An exposed β-strand poses two chemical problems for a binder: its backbone needs hydrogen-bond partners in the proper geometry, and its side chains need a complementary surface. In the PAS domain-containing protein from Denitrovibrio, the site considered here combines such a strand with aromatic rings, aliphatic patches and acidic loops. All structures and binding effects described are computed, and none is measured.

The target sequence is: MDDVCGAMVQMDLDGRIISWNQSAENILGFKEEEVLGINGVQNIFVNNVGDEDMLDVAKTGEVYYSFESYVRNSNGEMQPVALVTSPISDEEGTVTGVTILISNILLI

The starting binder is a nanobody: QVQLQESGGGLVQAGGSLRLSCAASGSITSFDLMGWYRQAPGKEREFVATILNEGIIFYADSVKGRFTISRDNAKNTVYLQMNSLKPEDTAVYYCAVLRRGIVNSVSSVNYWGQGTQVTVSS

Predicted structure:
């Protein structure tokens, strides 16, 4: 069963959303056209207490995992998710952005 | 509280294979990264491999192409298939669970197993 449904978001190093797949829409409720170009760190991936800054970690080339981070969904609610953040690098190995894999945590 | 029990270690000739298993019990979930680290005599413990699921797997460069990690969530068990073993792979192999942090970092590990010895003879 794919509770980890392959939700994927990409952002540049300024935190602007450059990619938002169908699974991300299903989990968080935003359509891609609503979020492309918007700053994801300021609007969606906000204030994860106890987590390191995802862009800062990506800039070092490291992959970060967080069980039970809170992200803002299209209803304005803070929603618990699991996140994997991975750097996006160009051919020279320079980090240019971050990929975020998102899993919904089904809590009742 | 998570308990980890490794098995499958032993003595093997260079070029040989071993399969390690780690069964987890207690408060483990499918959202816990499970993986393997190793510590050779006189060296610091180092990352080997970690897995969340089939789409999210990380390996140390030194083992890529030779080692394969896999996971059975129904049994809460992680496996490490080690092929083409070298004397340099000789170490105690530790199962590990990580819930938050840099995925290849020793300091981010939340729970450790007791370890299983792998010895690769020339």
């Amino acid at each position: 069963m794919d509770d980890v449904c392959g939700a994927m978001v990409q952002m540049d190093l300024d935190g602007r959303i450059i990619s938002w797949n169908q699974s991300a829409e299903n989990i968080l409720g935003f359509k891609e056209e609503e979020v492309l170009g918007i700053n994801g760190v300021q609007n969606i991936f906000v204030n994860n207490v106890g987590d390191e800054d995802m862009l800062d970690v990506a800039k070092t080339g490291e992959v970060y995992y967080s069980f039970e981070s809170y992200v803002r969904n299209s209803n304005g609610e803070m929603q618990p998710v699991a996140l994997v953040t991975s750097p996006i690098s160009d051919e020279e190995g320079t980090v240019t952005g971050v990929t975020i894999l998102i899993s919904n945590i089904l809590l009742i | 509280q998570v308990q980890l029990q490794e098995s499958g270690g032993g003595l093997v000739q260079a070029g040989g294979s071993l399969r390690l298993s780690c069964a987890a019990s207690g408060s483990i979930t499918s959202f816990d990264l499970m993986g393997w680290y190793r510590q050779a005599p006189g060296k610091e413990r180092e990352f080997v491999a970690t897995i969340l699921n089939e789409g999210i797997i990380f390996y140390a460069d030194s083992v890529k192409g030779r080692f394969t990690i896999s996971r059975d969530n129904a049994k809460n068990t992680v496996y490490l298939q080690m092929n083409s073993l070298k004397p340099e792979d000789t170490a105690v192999y530790y199962c590990a669970v990580l819930r938050r942090g840099i995925v290849n970092s020793v300091s981010s590990v939340n729970y450790w197993g007791q370890g299983t010895q792998v010895t690769v003879s020339s």

Numbering is sequential along each chain rather than by an antibody scheme. The binder's CDR3 runs along the target strand, with R99, G101 and V103 pairing backbone to backbone with target F67, Y65 and V63, respectively. Binder L33, L52 and L98 gather around target Y65. Each mutant is compared with the parent, the best design so far, from which it is made.

The first mutant, R99T, replaces a CDR3 arginine whose backbone pairs with target F67. With this change, the binder likely ranks far below the parent. No reliable bound arrangement emerges. Threonine could in principle make the same backbone bond, so the contacts do not explain the loss.

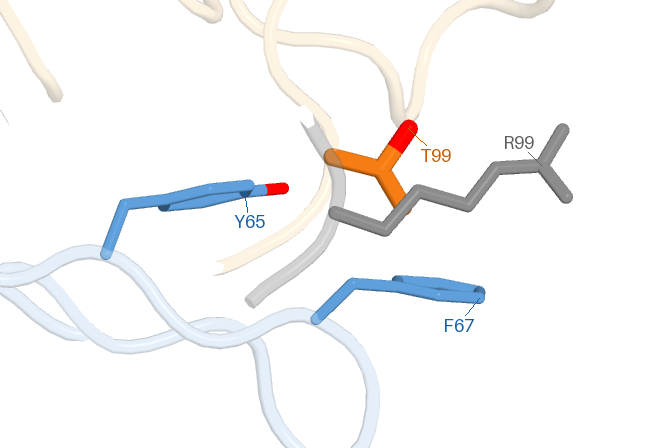
R99T near target Y65 and F67, with the old side chain in gray, the new one in orange and target residues in blue. The close-ups each come from a single predicted structure, whose polar contacts are dashed; the text counts only contacts that most of the models share.

L52F+N53G alters CDR2, where the leucine rests against target Y65 and the asparagine only grazes target V4. This mutant is predicted to perform far worse than the parent, and its position on the target is uncertain. The phenyl ring may crowd the tyrosine, or glycine may loosen the loop, but the two effects cannot be separated.

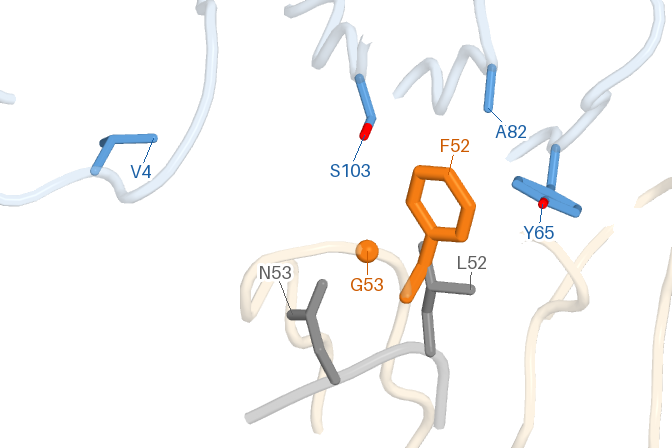
L52F+N53G with target V4, Y65, A82 and S103.

F31L changes a CDR1 residue that hydrogen-bonds through its backbone to target Y65 and lies against target F67, A82 and S103. The computed effect on binding is negative. Leucine keeps the hydrogen bond and the F67 contact but trades A82 and S103 for target I105. Binder F58 and V103 also gain contacts with target V84 and Y64, respectively. A flat phenyl ring probably fits this patch better than a branched aliphatic group.

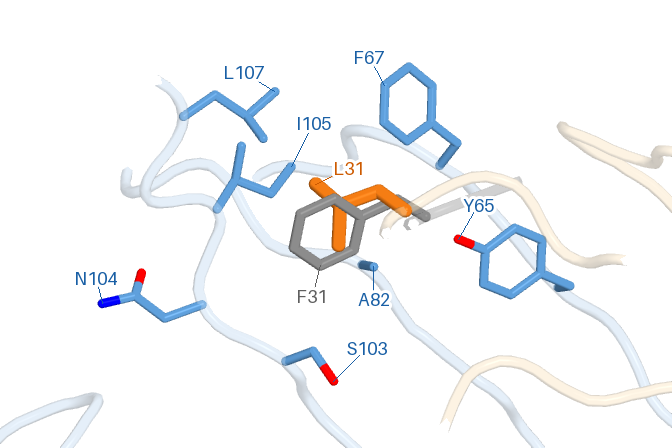
F31L among target Y65, F67, A82, S103 and I105.

G101A adds a methyl group to the CDR3 glycine that pairs with target Y65. This change is expected to weaken binding greatly, and it yields no dependable model of the complex. The close approach of the two backbones may leave no room for a side chain, or the loop may need a conformation that only glycine adopts easily.

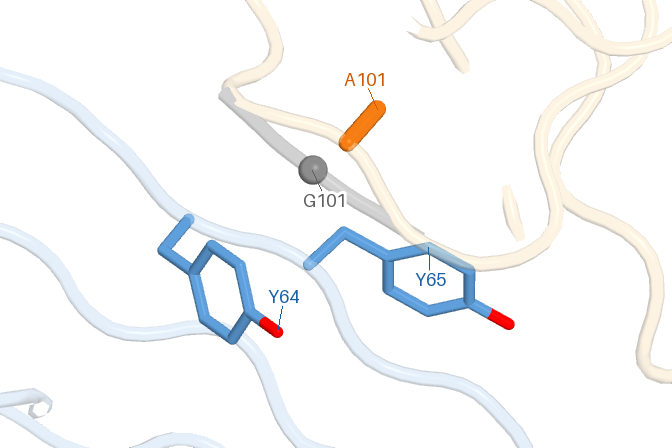
G101A beside target Y64 and Y65.

In G55E+I102R+S107E, the CDR3 isoleucine being replaced touches target E62, while binder G55 and S107 have no persistent partner. With these changes, the binder likely ranks above the parent, and it becomes the new parent. R102 forms salt bridges with target E52 and E62 and lies against target V57 and Y64. E55 meets target C5, whereas E107 makes no lasting contact. Elsewhere, binder F58 reaches target V84 and binder N104 reaches target E62. Arginine plausibly helps by laying its long stem on nonpolar surface while pairing with carboxylates, although its contribution is not isolated.

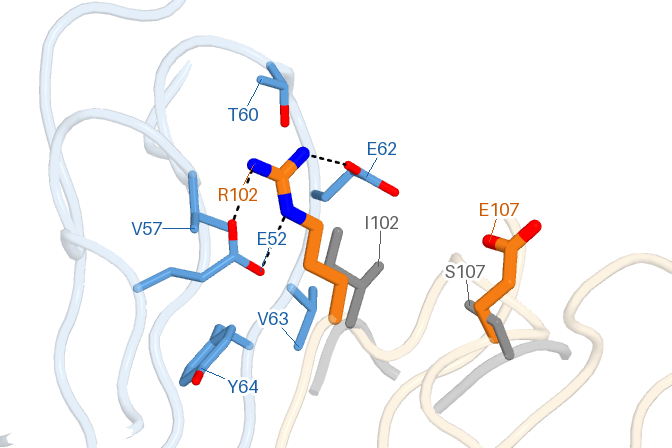
I102R and S107E, shown with target E52, V57, E62 and Y64.

L52R+G101N replaces two residues that engage target Y65, the leucine by packing and the glycine by backbone pairing. The mutant is predicted to perform far worse than the parent and cannot be placed on the target with confidence. Given the result for alanine, losing the glycine may be enough, though a charge beside the tyrosine ring could add to the cost.

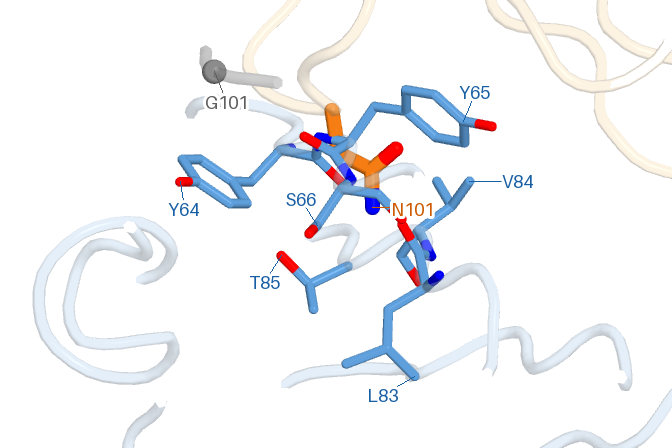
G101N, laid onto the earlier design's pose, near target Y64, Y65, S66 and V84.

G101A+R102N changes both the glycine facing target Y65 and the arginine that bridges target E52 and E62. The modelled effect on binding is strongly negative, with no well-defined complex. Asparagine cannot form those salt bridges, but G101A is already damaging alone in the starting binder, so the share due to R102N is unknown.

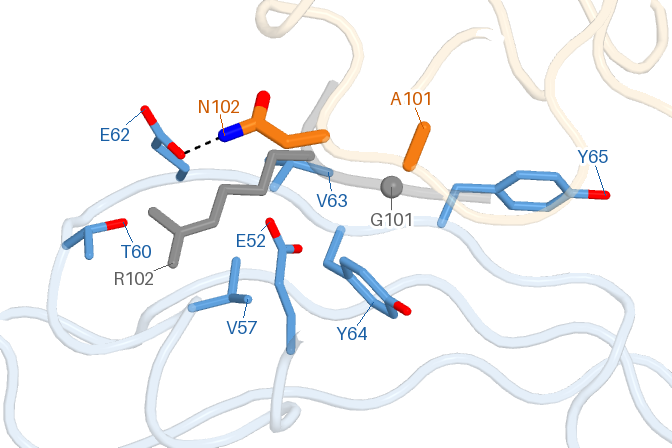
G101A+R102N with target E52, E62, Y64 and Y65.

I56N+L98M replaces a CDR2 isoleucine resting on target V84 and a CDR3 leucine resting on target Y65. The pair is predicted to strengthen binding, and both changes are carried forward. N56 still touches V84, while M98 has no regular contact with the target. Binder R100 now packs against its salt-bridge partner, target D51, and binder N104 eases away from target E62. These small shifts do not clearly explain the gain, and neither change can be credited alone.

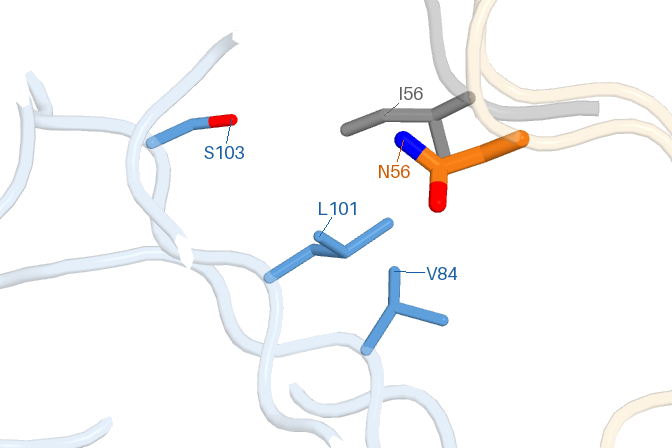
I56N near target V84, L101 and S103.

L33Y+E55T+N56R affects a leucine against target Y65, a glutamate that now only brushes target V4, C5 and G6, and the asparagine on target V84. With these changes, the binder likely ranks far below the parent. Its binding mode is unresolved. Extra bulk beside Y65 and a positive charge beside V84 are both possible causes.

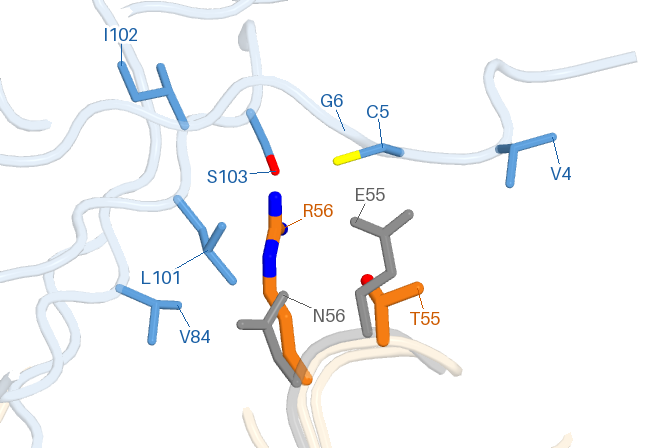
E55T and N56R, laid onto the earlier design's pose, with target V4, C5, G6, V84 and L101.

N56K changes only the CDR2 asparagine that touches target V84. In the prediction, this mutant performs far worse than the parent. Lysine contacts target V84 and L101, and binder M98 and R100 gain packing with target Y65 and S66, respectively, but binder R102 loses target Y64. The nonpolar patch accommodates isoleucine and asparagine, so the likely difficulty is stripping water from a long, charged side chain. That reading also fits the mutant containing N56R.

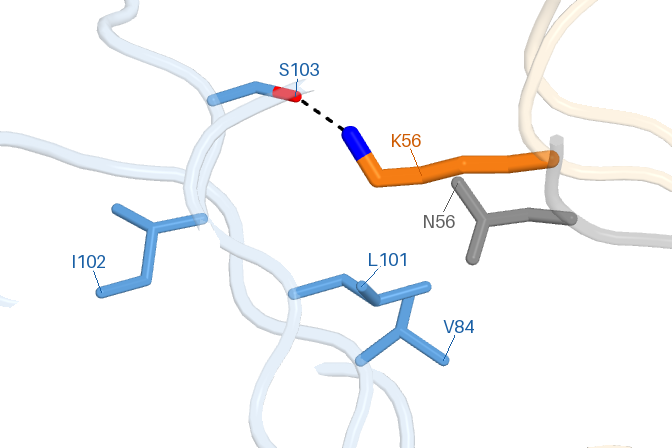
N56K beside target V84, L101, I102 and S103.

N104A removes an amide from the binder's CDR3 that makes only glancing contact with target E62. The computed effect on binding is positive, and this mutant becomes the parent. Alanine makes no sustained contact with the target, so the interface offers no direct explanation. An effect on the loop's preferred shape is one possibility.

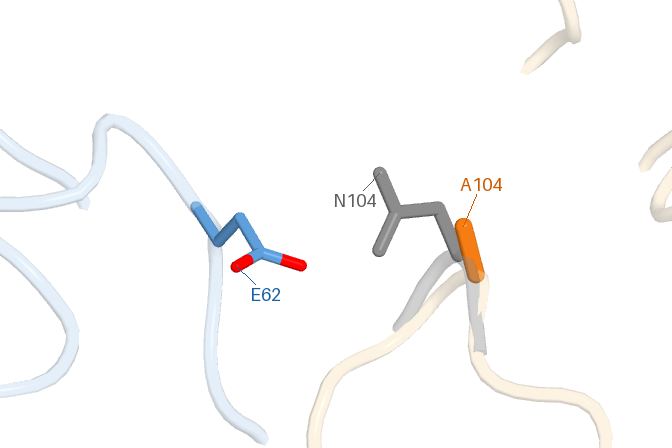
The binder's N104A change near target E62.

G101Y puts an aromatic ring on the residue paired with target Y65. The change is expected to weaken binding severely, and no convincing complex is obtained. The ring evidently gains nothing decisive from the aromatic residues nearby, which suggests that space or backbone geometry governs this position.

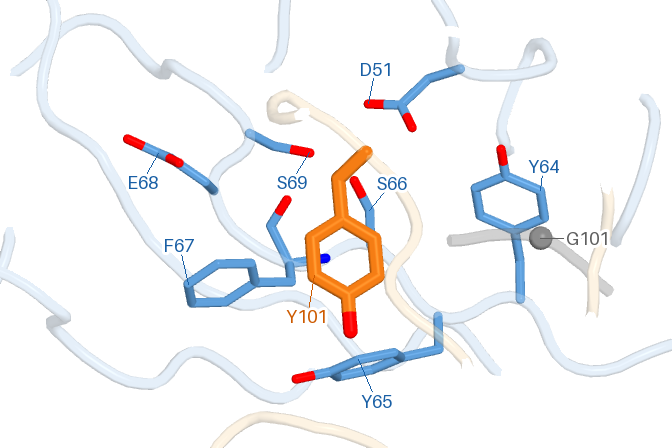
G101Y, laid onto the earlier design's pose, with target D51, Y64, Y65, S66 and F67.

F31W enlarges the CDR1 residue that, in this parent, contacts target F67, A82 and I105 and bonds through its backbone to target Y65. With tryptophan, the binder likely ranks below the parent. All of those interactions persist, a contact with target S103 is added, and binder V103 reaches target Y64. Since smaller leucine also does worse, the shape of the fit appears to matter more than the extent of contact.

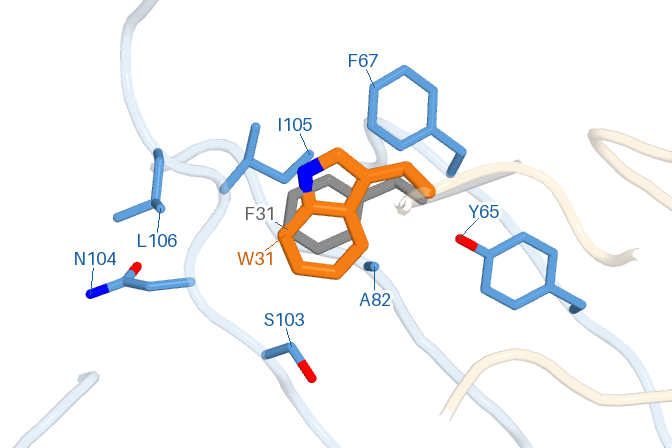
F31W among target Y65, F67, A82, S103 and I105.

G101I introduces a branched hydrophobic side chain at the glycine bonded to target Y65. The mutant is predicted to perform far worse than the parent, with no trustworthy placement on the target. Alanine, tyrosine and isoleucine each fail as single changes, implying that the obstacle is having a side chain at all.

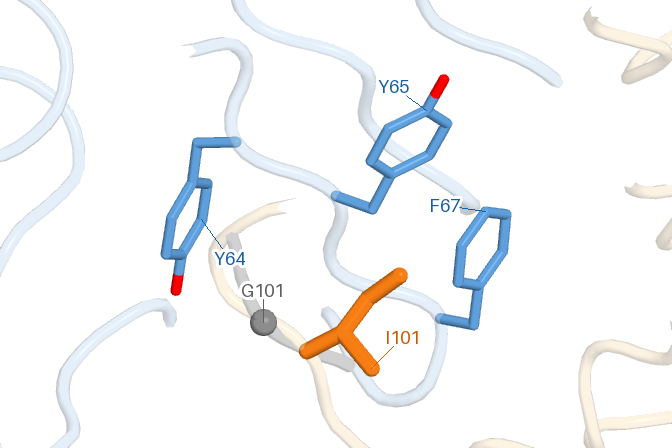
G101I beside target Y64, Y65 and F67.

F58L+R99V changes the CDR2 ring lying on target V63 and the arginine paired with target F67. The modelled effect on binding is strongly negative. Both interactions survive, and V99 also packs against F67. Binder R100, R102 and V103 gain contacts with target S66, T60 and Y64, respectively, but packing is lost between binder F31 and target A82 and between R100 and target D51. Together with R99T, this suggests that position 99 prefers arginine to short, β-branched residues, although F58L may also contribute.

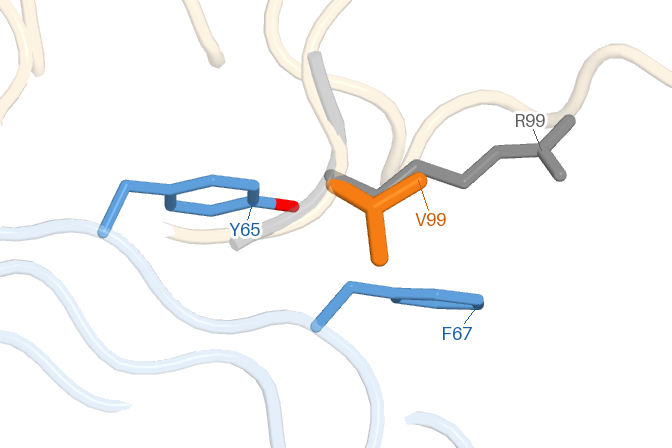
R99V near target Y65 and F67.

G101V+R102E replaces the glycine paired with target Y65 and reverses the charge facing target E52 and E62. These changes are predicted to weaken binding greatly, leaving the bound geometry undetermined. Valine probably disturbs backbone pairing as other side chains seem to, and glutamate would be expected to repel the target's carboxylates.

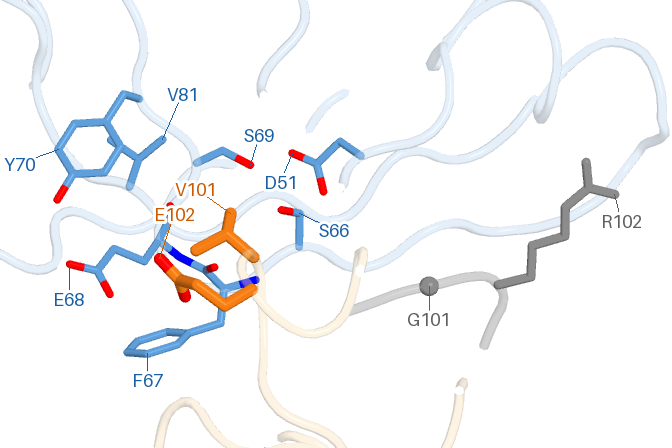
G101V+R102E, laid onto the earlier design's pose, with target D51, S66, F67 and E68.

The best design overall carries G55E+I56N+L98M+I102R+N104A+S107E. It is predicted to bind far better than the starting nanobody, and its interface is modelled with confidence.

Its sequence is: QVQLQESGGGLVQAGGSLRLSCAASGSITSFDLMGWYRQAPGKEREFVATILNEENIFYADSVKGRFTISRDNAKNTVYLQMNSLKPEDTAVYYCAVMRRGRVASVESVNYWGQGTQVTVSS

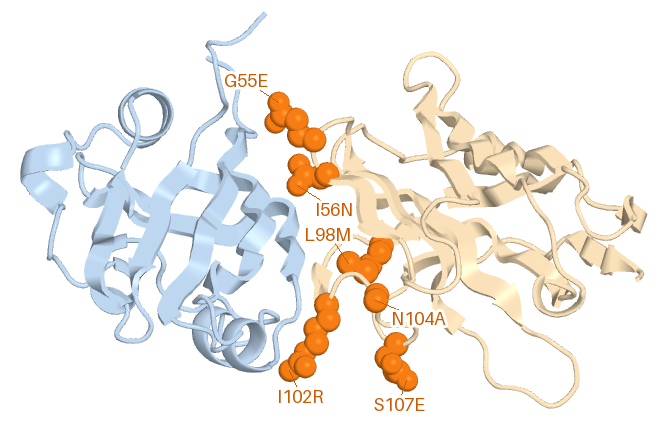
The whole final complex, with the target in pale blue, the binder in pale orange and side chains that differ from the start as orange spheres.

For this target, the predictions favor a CDR3 whose backbone at positions 99, 101 and 103 pairs with target F67, Y65 and V63, with glycine at 101 and arginine retained at 99. The favored design meets the acidic loops with arginines, R100 at target D51 and R102 at target E52 and E62, and alanine is preferred to asparagine at binder position 104. Around this core, phenylalanine suits position 31 better than leucine or tryptophan. Binder L33 and L52 cover target Y65, F58 covers target V63, and a compact, uncharged residue at 56 rests on target V84, although positions 33, 52 and 58 are varied only in combination.

The predictions argue against any side chain at binder position 101, short β-branched residues at 99 and a long cation at 56. Less certainly, they also disfavor added bulk around target Y65 and loss of the positive charge at binder position 102.